Client: A glutamate sits on a helix of my target, a Veg family protein from Bacillota, right beside a hydrophobic patch. How does my nanobody meet that site?

The target sequence is: MQENNLIQAIRSEVEQNIGRTVVVRADKGRKRIVTKEGVIENAFDDVFTVRISNSFDMERTVSYTYTDVLTSTVKLTVY

The starting nanobody is: EVQLVESGGGVVQPGGSLRLSCAASGFTFSSYRMSWVRQAPGKGPEWVSSISFSGGIIYYADSVKGRFTISRDNSKNTLYLQMNSLRPEDTALYYCAREIPYSSIYYAKSSQGTLVTVSS

The two are predicted to dock like this:
Amino acid sequence: MQENNLIQAIRSEVEQNIGRTVVVRADKGRKRIVTKEGVIENAFDDVFTVRISNSFDMERTVSYTYTDVLTSTVKLTVY
Amino acid sequence: EVQLVESGGGVVQPGGSLRLSCAASGFTFSSYRMSWVRQAPGKGPEWVSSISFSGGIIYYADSVKGRFTISRDNSKNTLYLQMNSLRPEDTALYYCAREIPYSSIYYAKSSQGTLVTVSS
């Protein structure tokens, strides 16, 4: 099950960066690139979460799949 | 036999751009986290950037954030470094490295590296 091994490798790398500031670049298709800055909060079996603050002092949690990281649909730049 | 061959270095003016390439052979490139390292004249090696095996997780040294972009193309066994807004302090020999999972940063020895010179 090579795909499962690759997902676990990505999960492990995300887990190592819990608490770090990250810029998340998500390719939404049609040349739409959405970039958000936050902190890696938790890593779960299939998804991880990033806590994002907006300019109105509102914090929210956004989840991303490890599959999207594997395919580079989502790219994480860790600070 | 593991081989890493860097190219794309040269002489540029401050504010200029260069794109470095690292061609890999002799190992399964897509299974390894890769990095760029530089060594300025008279100094020790300095880590620049790392990229996960799939390209989805990226790291930069503070000195290059916002100016350099690491990428990889696993179908071509090639690692890239796009360097923009170059400064004289970016002058160094640049080489790519394969990272080893159970250790701190280790460098796969490159035979040459590629020289980047930023000068007026």

Consultant: All the structures and binding effects here are predicted by computation, not measured. Numbering runs sequentially along each chain, without an antibody scheme.

That glutamate, target E13, forms a salt bridge with binder R33 and a hydrogen bond with binder Y59. The binder's F53 and I57 rest on the hydrophobic patch, while its G56 and I58 make backbone hydrogen bonds to a target strand at L76 and V78.

Client: Binder I57 lies against target E13, V69 and L76. What does I57Y do?

Consultant: It is predicted to destabilize the complex severely, and the mutant has no reliable docking arrangement. Tyrosine's long ring and polar hydroxyl may be hard to accommodate in this largely nonpolar spot.

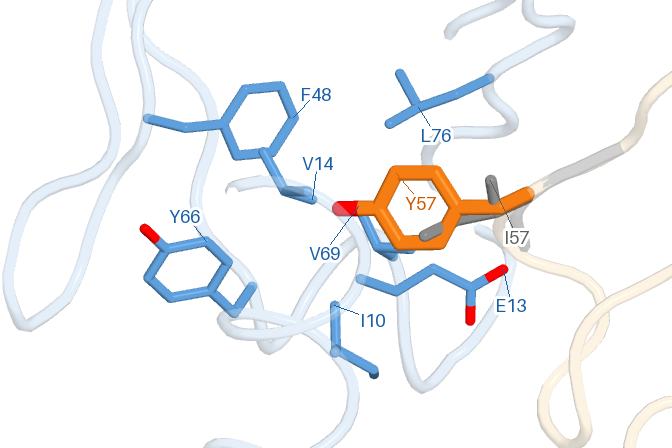
I57Y laid onto the baseline pose near target E13, V69 and L76, with the old side chain gray, the new one orange and target residues blue. The close-ups each come from a single predicted structure, whose polar contacts are dashed; the discussion ignores those that don't recur across predictions.

Client: Binder G56 shares a backbone hydrogen bond with target L76. How does G56L fare?

Consultant: A large destabilization is predicted, with no trustworthy placement of the binder. The two backbones run close here, probably too close for a side chain as big as leucine's.

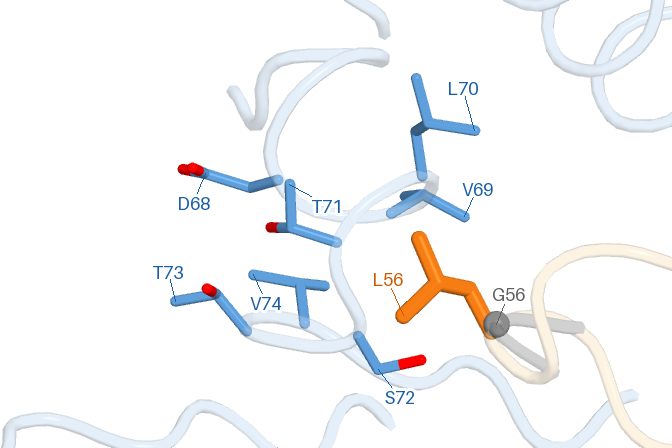
G56L overlaid on the baseline pose, beside target V69, L70, S72 and V74.

Client: Its neighbor G55 only grazes target S72 and K75. What about G55S?

Consultant: That replacement is predicted to destabilize the complex greatly, leaving the binding geometry uncertain. Such faint contacts don't explain it. Perhaps the loop needs a backbone turn that glycine makes more easily than serine.

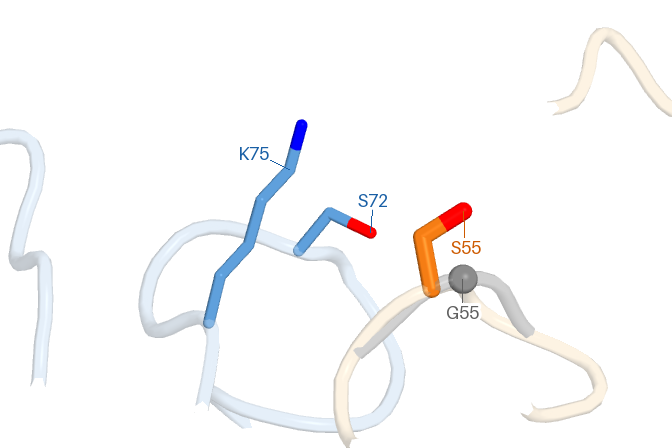
G55S laid onto the baseline pose, with target S72 and K75.

Client: R33N changes the binder arginine that pairs with target E13. What follows?

Consultant: The complex is expected to be far less stable, and no convincing bound arrangement emerges. Asparagine is short and neutral, so losing the salt bridge is the likely cause.

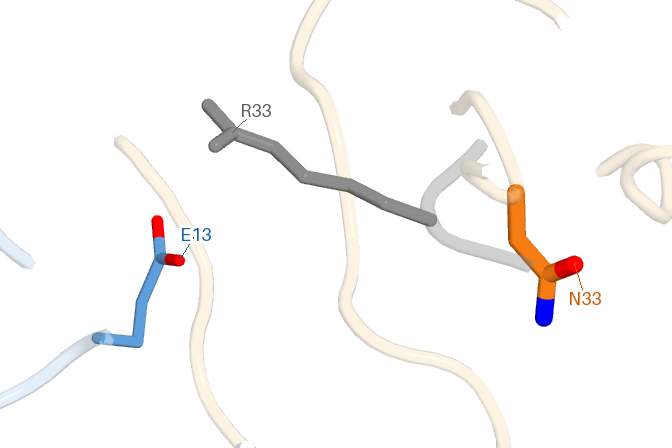
R33N shown with target E13.

Client: Back at binder I57, against target E13, V69 and L76, how does I57M do?

Consultant: Methionine is predicted to destabilize the complex sharply, with no dependable contacts to inspect. Being hydrophobic seems insufficient here. A flexible, unbranched chain may not reproduce isoleucine's fit.

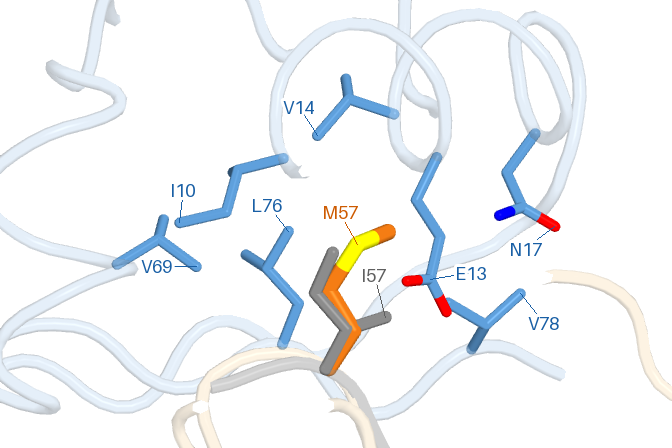
I57M overlaid on the baseline pose among target I10, E13, V69 and L76.

Client: And G56V, at the binder glycine bonded to the backbone of target L76?

Consultant: The prediction is a strongly destabilized complex whose arrangement is unresolved. Valine branches right next to the backbone, where it could push the paired chains apart.

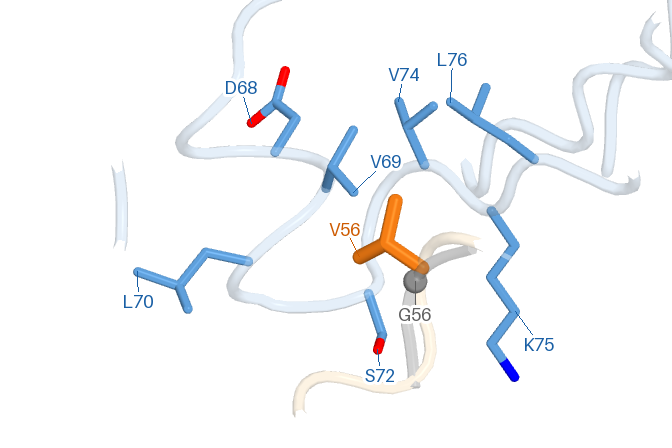
G56V laid onto the baseline pose near target V69, S72, V74 and L76.

Client: I57V trims one carbon from the binder side chain touching target E13, V69 and L76. What happens?

Consultant: It is predicted to destabilize the complex heavily, and the binder can't be placed with confidence. Valine keeps the branching but has less reach, which may leave a gap against the target.

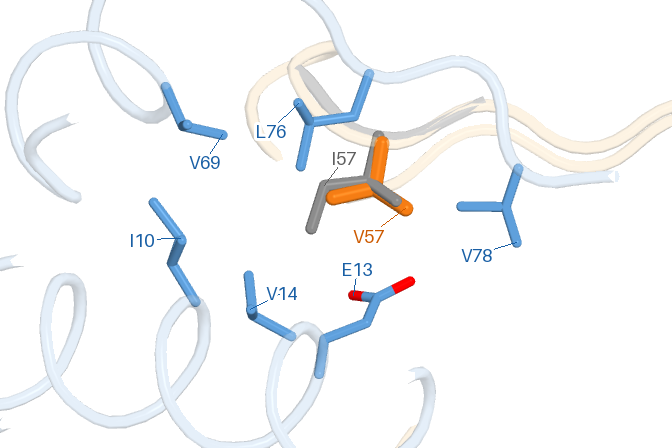
I57V overlaid on the baseline pose, with target E13, V69 and L76.

Client: Binder S103 has no lasting contact with the target. What does S103G give?

Consultant: This mutant is predicted to stabilize the complex and becomes the baseline. The glycine makes no consistent contact either, so the contacts offer no explanation. An indirect effect on the shape of the binder's third binding loop is possible.

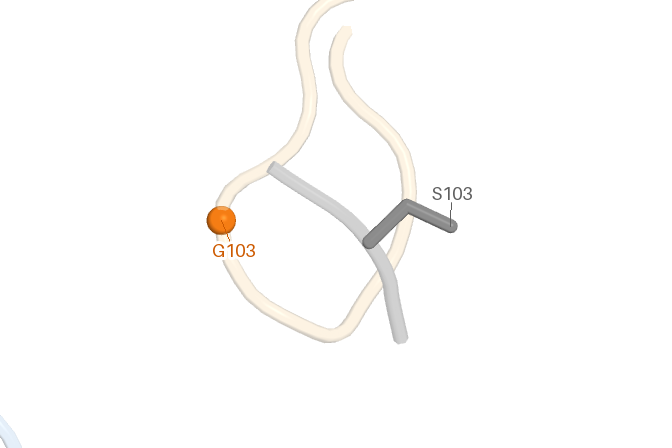
S103G with the previous binder laid onto the new pose and no target residue near enough to draw.

Client: With S103G in place, binder G56 still bonds to target L76. How about G56F?

Consultant: Phenylalanine is predicted to destabilize the complex by a wide margin, and no credible docking results. Its ring probably needs much more room than the backbone pairing leaves.

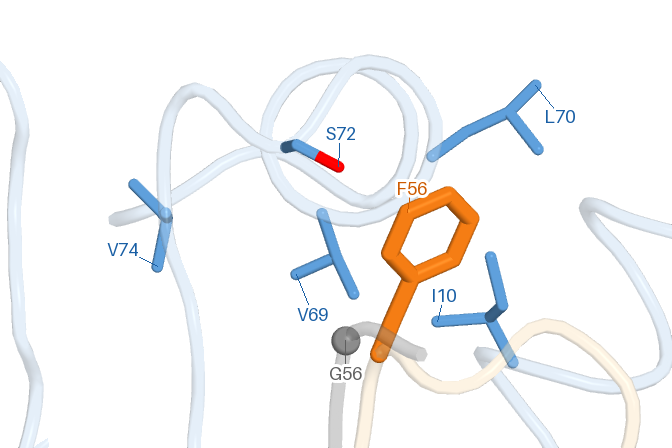
G56F shown with target I10, V69, L70, S72 and V74.

Client: Binder S54 rests against target L70. What is the effect of S54N?

Consultant: It is predicted to stabilize the complex, so it joins S103G in the baseline. Binder N54 hydrogen bonds to the backbone of target V69 and L70. The longer amide side chain likely reaches backbone groups that serine serves less well, adding a polar anchor beside the hydrophobic patch.

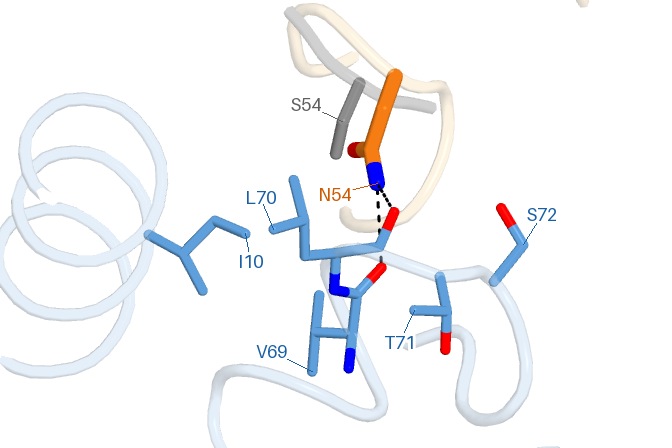
S54N beside target V69, L70, T71 and S72.

Client: R33E reverses the binder's charge in the salt bridge to target E13. Where does that lead?

Consultant: To a major predicted destabilization. The binder docks differently, with its E33 forming a salt bridge to target K75. Repulsion from target E13 plausibly disfavors the original arrangement. Both this mutant and R33N remove the positive charge, which suggests that the original pairing matters.

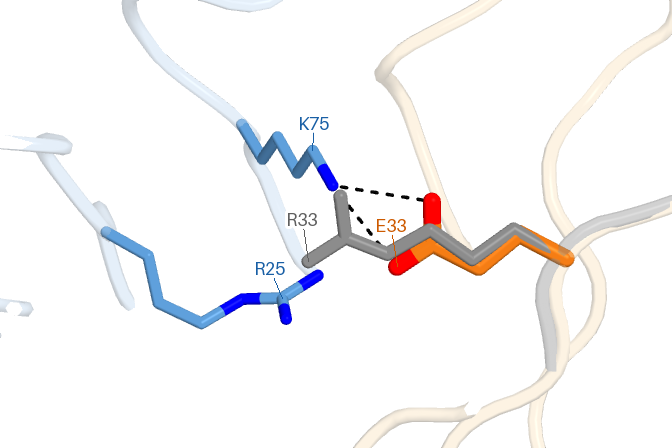
R33E with the previous binder laid onto the new pose, near target R25 and K75.

Client: Binder F53 nestles against target L6, I10 and L70. What about F53S?

Consultant: The complex is predicted to be drastically destabilized, with no well-defined binding mode. A small, polar serine presumably can't cover those aliphatic side chains as the aromatic ring does.

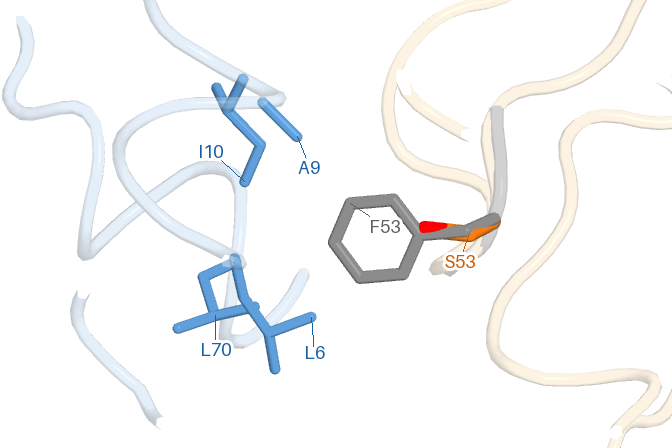
F53S laid onto the baseline pose, with target L6, A9, I10 and L70.

Client: G56A adds a methyl group where the binder backbone meets target L76. How does it come out?

Consultant: Alanine is predicted to stabilize the complex and is carried forward with S103G and S54N. Binder A56 keeps the backbone hydrogen bond and now also touches target V69. There appears to be a small recess that a methyl fills but valine, leucine and phenylalanine overfill.

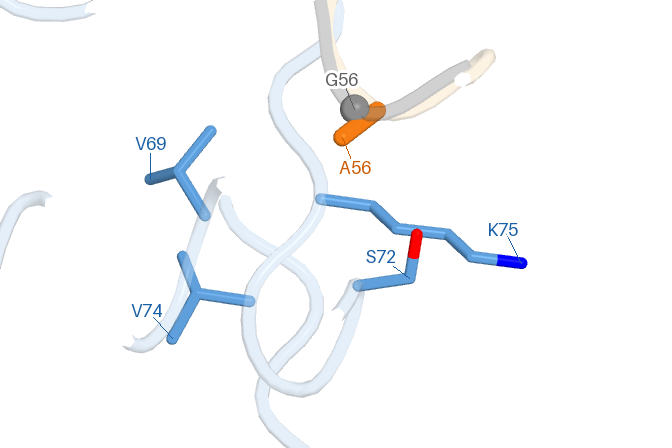
G56A near target V69, S72, V74 and K75.

Client: On this baseline, what does I57F do to the binder position facing target E13, V69 and L76?

Consultant: It is predicted to destabilize the complex, so isoleucine stays. The ring retains those partners and adds target I10 and V14, while binder N54 gains a backbone hydrogen bond to target S72. Touching more residues needn't mean fitting better, and the ring may introduce strain.

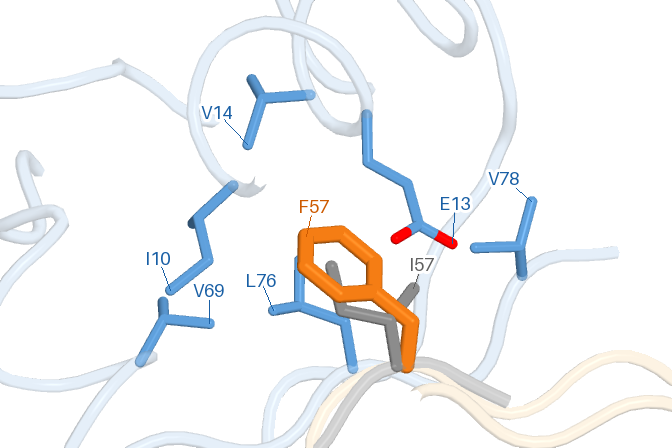
I57F among target I10, E13, V14, V69 and L76.

Client: Binder Y107 makes no sustained contact with the target. And Y107F?

Consultant: Predicted stability is essentially unchanged, and the baseline keeps tyrosine. Phenylalanine doesn't engage the target steadily either, so the hydroxyl seems to matter little to the interface.

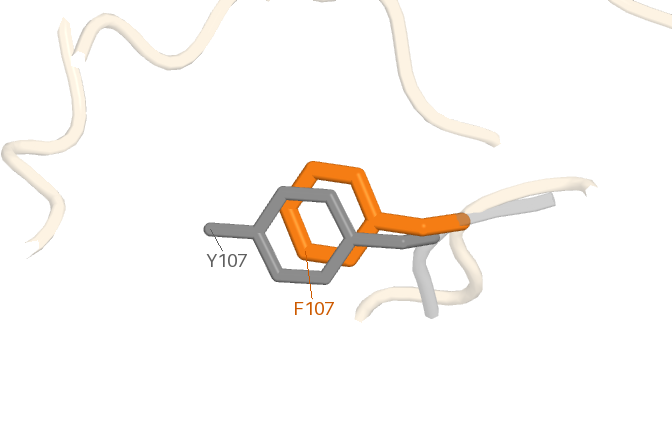
Y107F, with no target residue close enough to be shown.

Client: Binder I58 pairs its backbone with target L76 and V78. What comes of I58L?

Consultant: The replacement is predicted to stabilize the complex and enters the baseline. Binder L58 preserves the backbone bonds and lies against target T77. Isoleucine has that contact in the starting design but not in the preceding baseline, so leucine may simply reach it more readily in this setting.

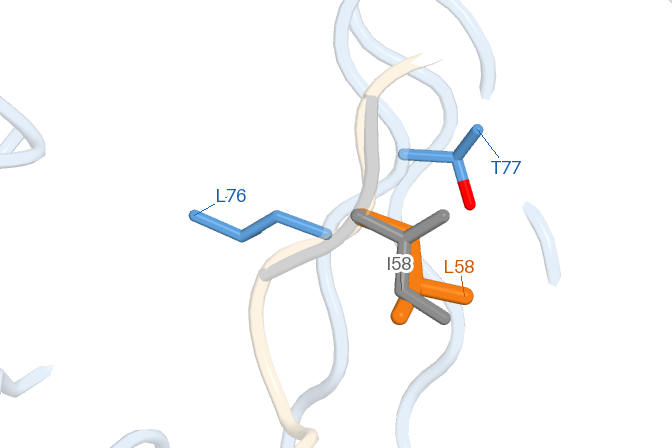
I58L alongside target L76 and T77.

Client: What about the same exchange next door, I57L, where the binder meets target E13, V69 and L76?

Consultant: There leucine is predicted to destabilize the complex, and it isn't adopted. It touches the same residues, but binder Y59 loses its packing against target N17. Moving the branch point may shift the neighboring interface. Together, the replacements at this position suggest that isoleucine's exact shape matters.

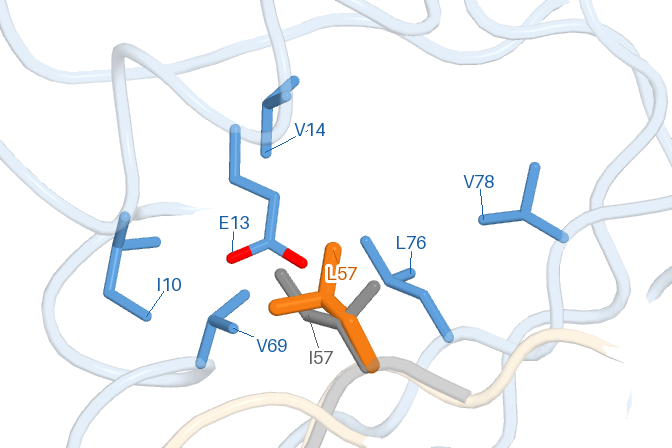
I57L shown with target E13, V69, L76 and V78.

Client: Binder Y59 hydrogen bonds to target E13 and N17, and presses against both and against V78. How does Y59W fare?

Consultant: The prediction is a destabilized complex, so tyrosine remains. Tryptophan still contacts target E13 and V78 and hydrogen bonds to N17, but it loses the hydrogen bond to E13 and the packing against N17. Tyrosine's hydroxyl is probably better placed to serve both polar partners.

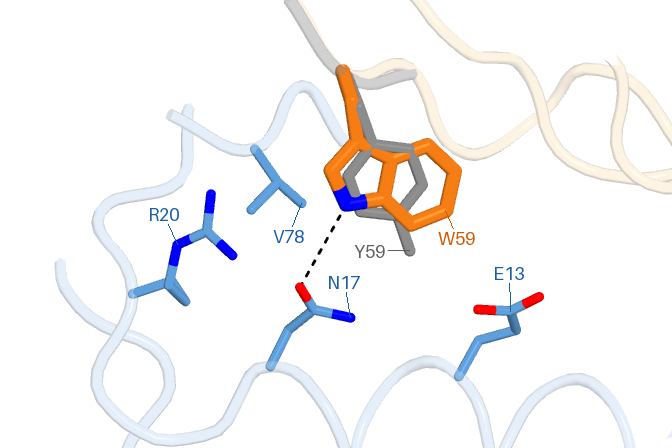
Y59W near target E13, N17, R20 and V78.

Client: Which design is the best overall?

Consultant: The one carrying S54N, G56A, I58L and S103G. It is predicted to form a far more stable complex than the starting nanobody, and its interface is modelled with confidence.

Its sequence is: EVQLVESGGGVVQPGGSLRLSCAASGFTFSSYRMSWVRQAPGKGPEWVSSISFNGAILYYADSVKGRFTISRDNSKNTLYLQMNSLRPEDTALYYCAREIPYGSIYYAKSSQGTLVTVSS

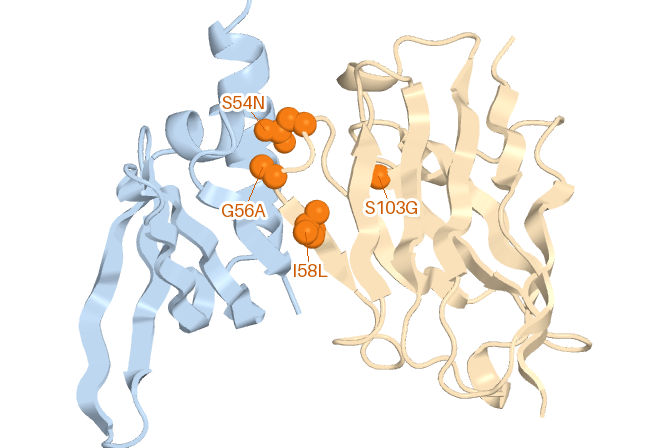
The whole final complex, with the target pale blue, the binder pale orange and side chains that differ from the start as orange spheres.

Client: So what does this target want from a binder?

Consultant: Around target E13, the predictions favor a positive arginine at binder position 33 and a tyrosine at 59, which also reaches target N17. For the hydrophobic patch they favor phenylalanine at binder position 53, against target L6, I10 and L70, and isoleucine at binder position 57, against target V69 and L76.

Along the target strand, they favor keeping the backbone pairing, with a small alanine at binder position 56 and leucine at 58. Asparagine at binder position 54 adds hydrogen bonds to the target backbone nearby. Glycine is preferred over serine at binder positions 55 and 103, for reasons the contacts don't reveal. Binder Y60 and K65 touch target T77 and Y79 respectively, but no mutant tests them.

In the binder, the predictions argue against removing or reversing the charge at 33, putting a small polar residue at 53, going larger than alanine at 56, enlarging the ring at 59, or reshaping the isoleucine at 57, even conservatively.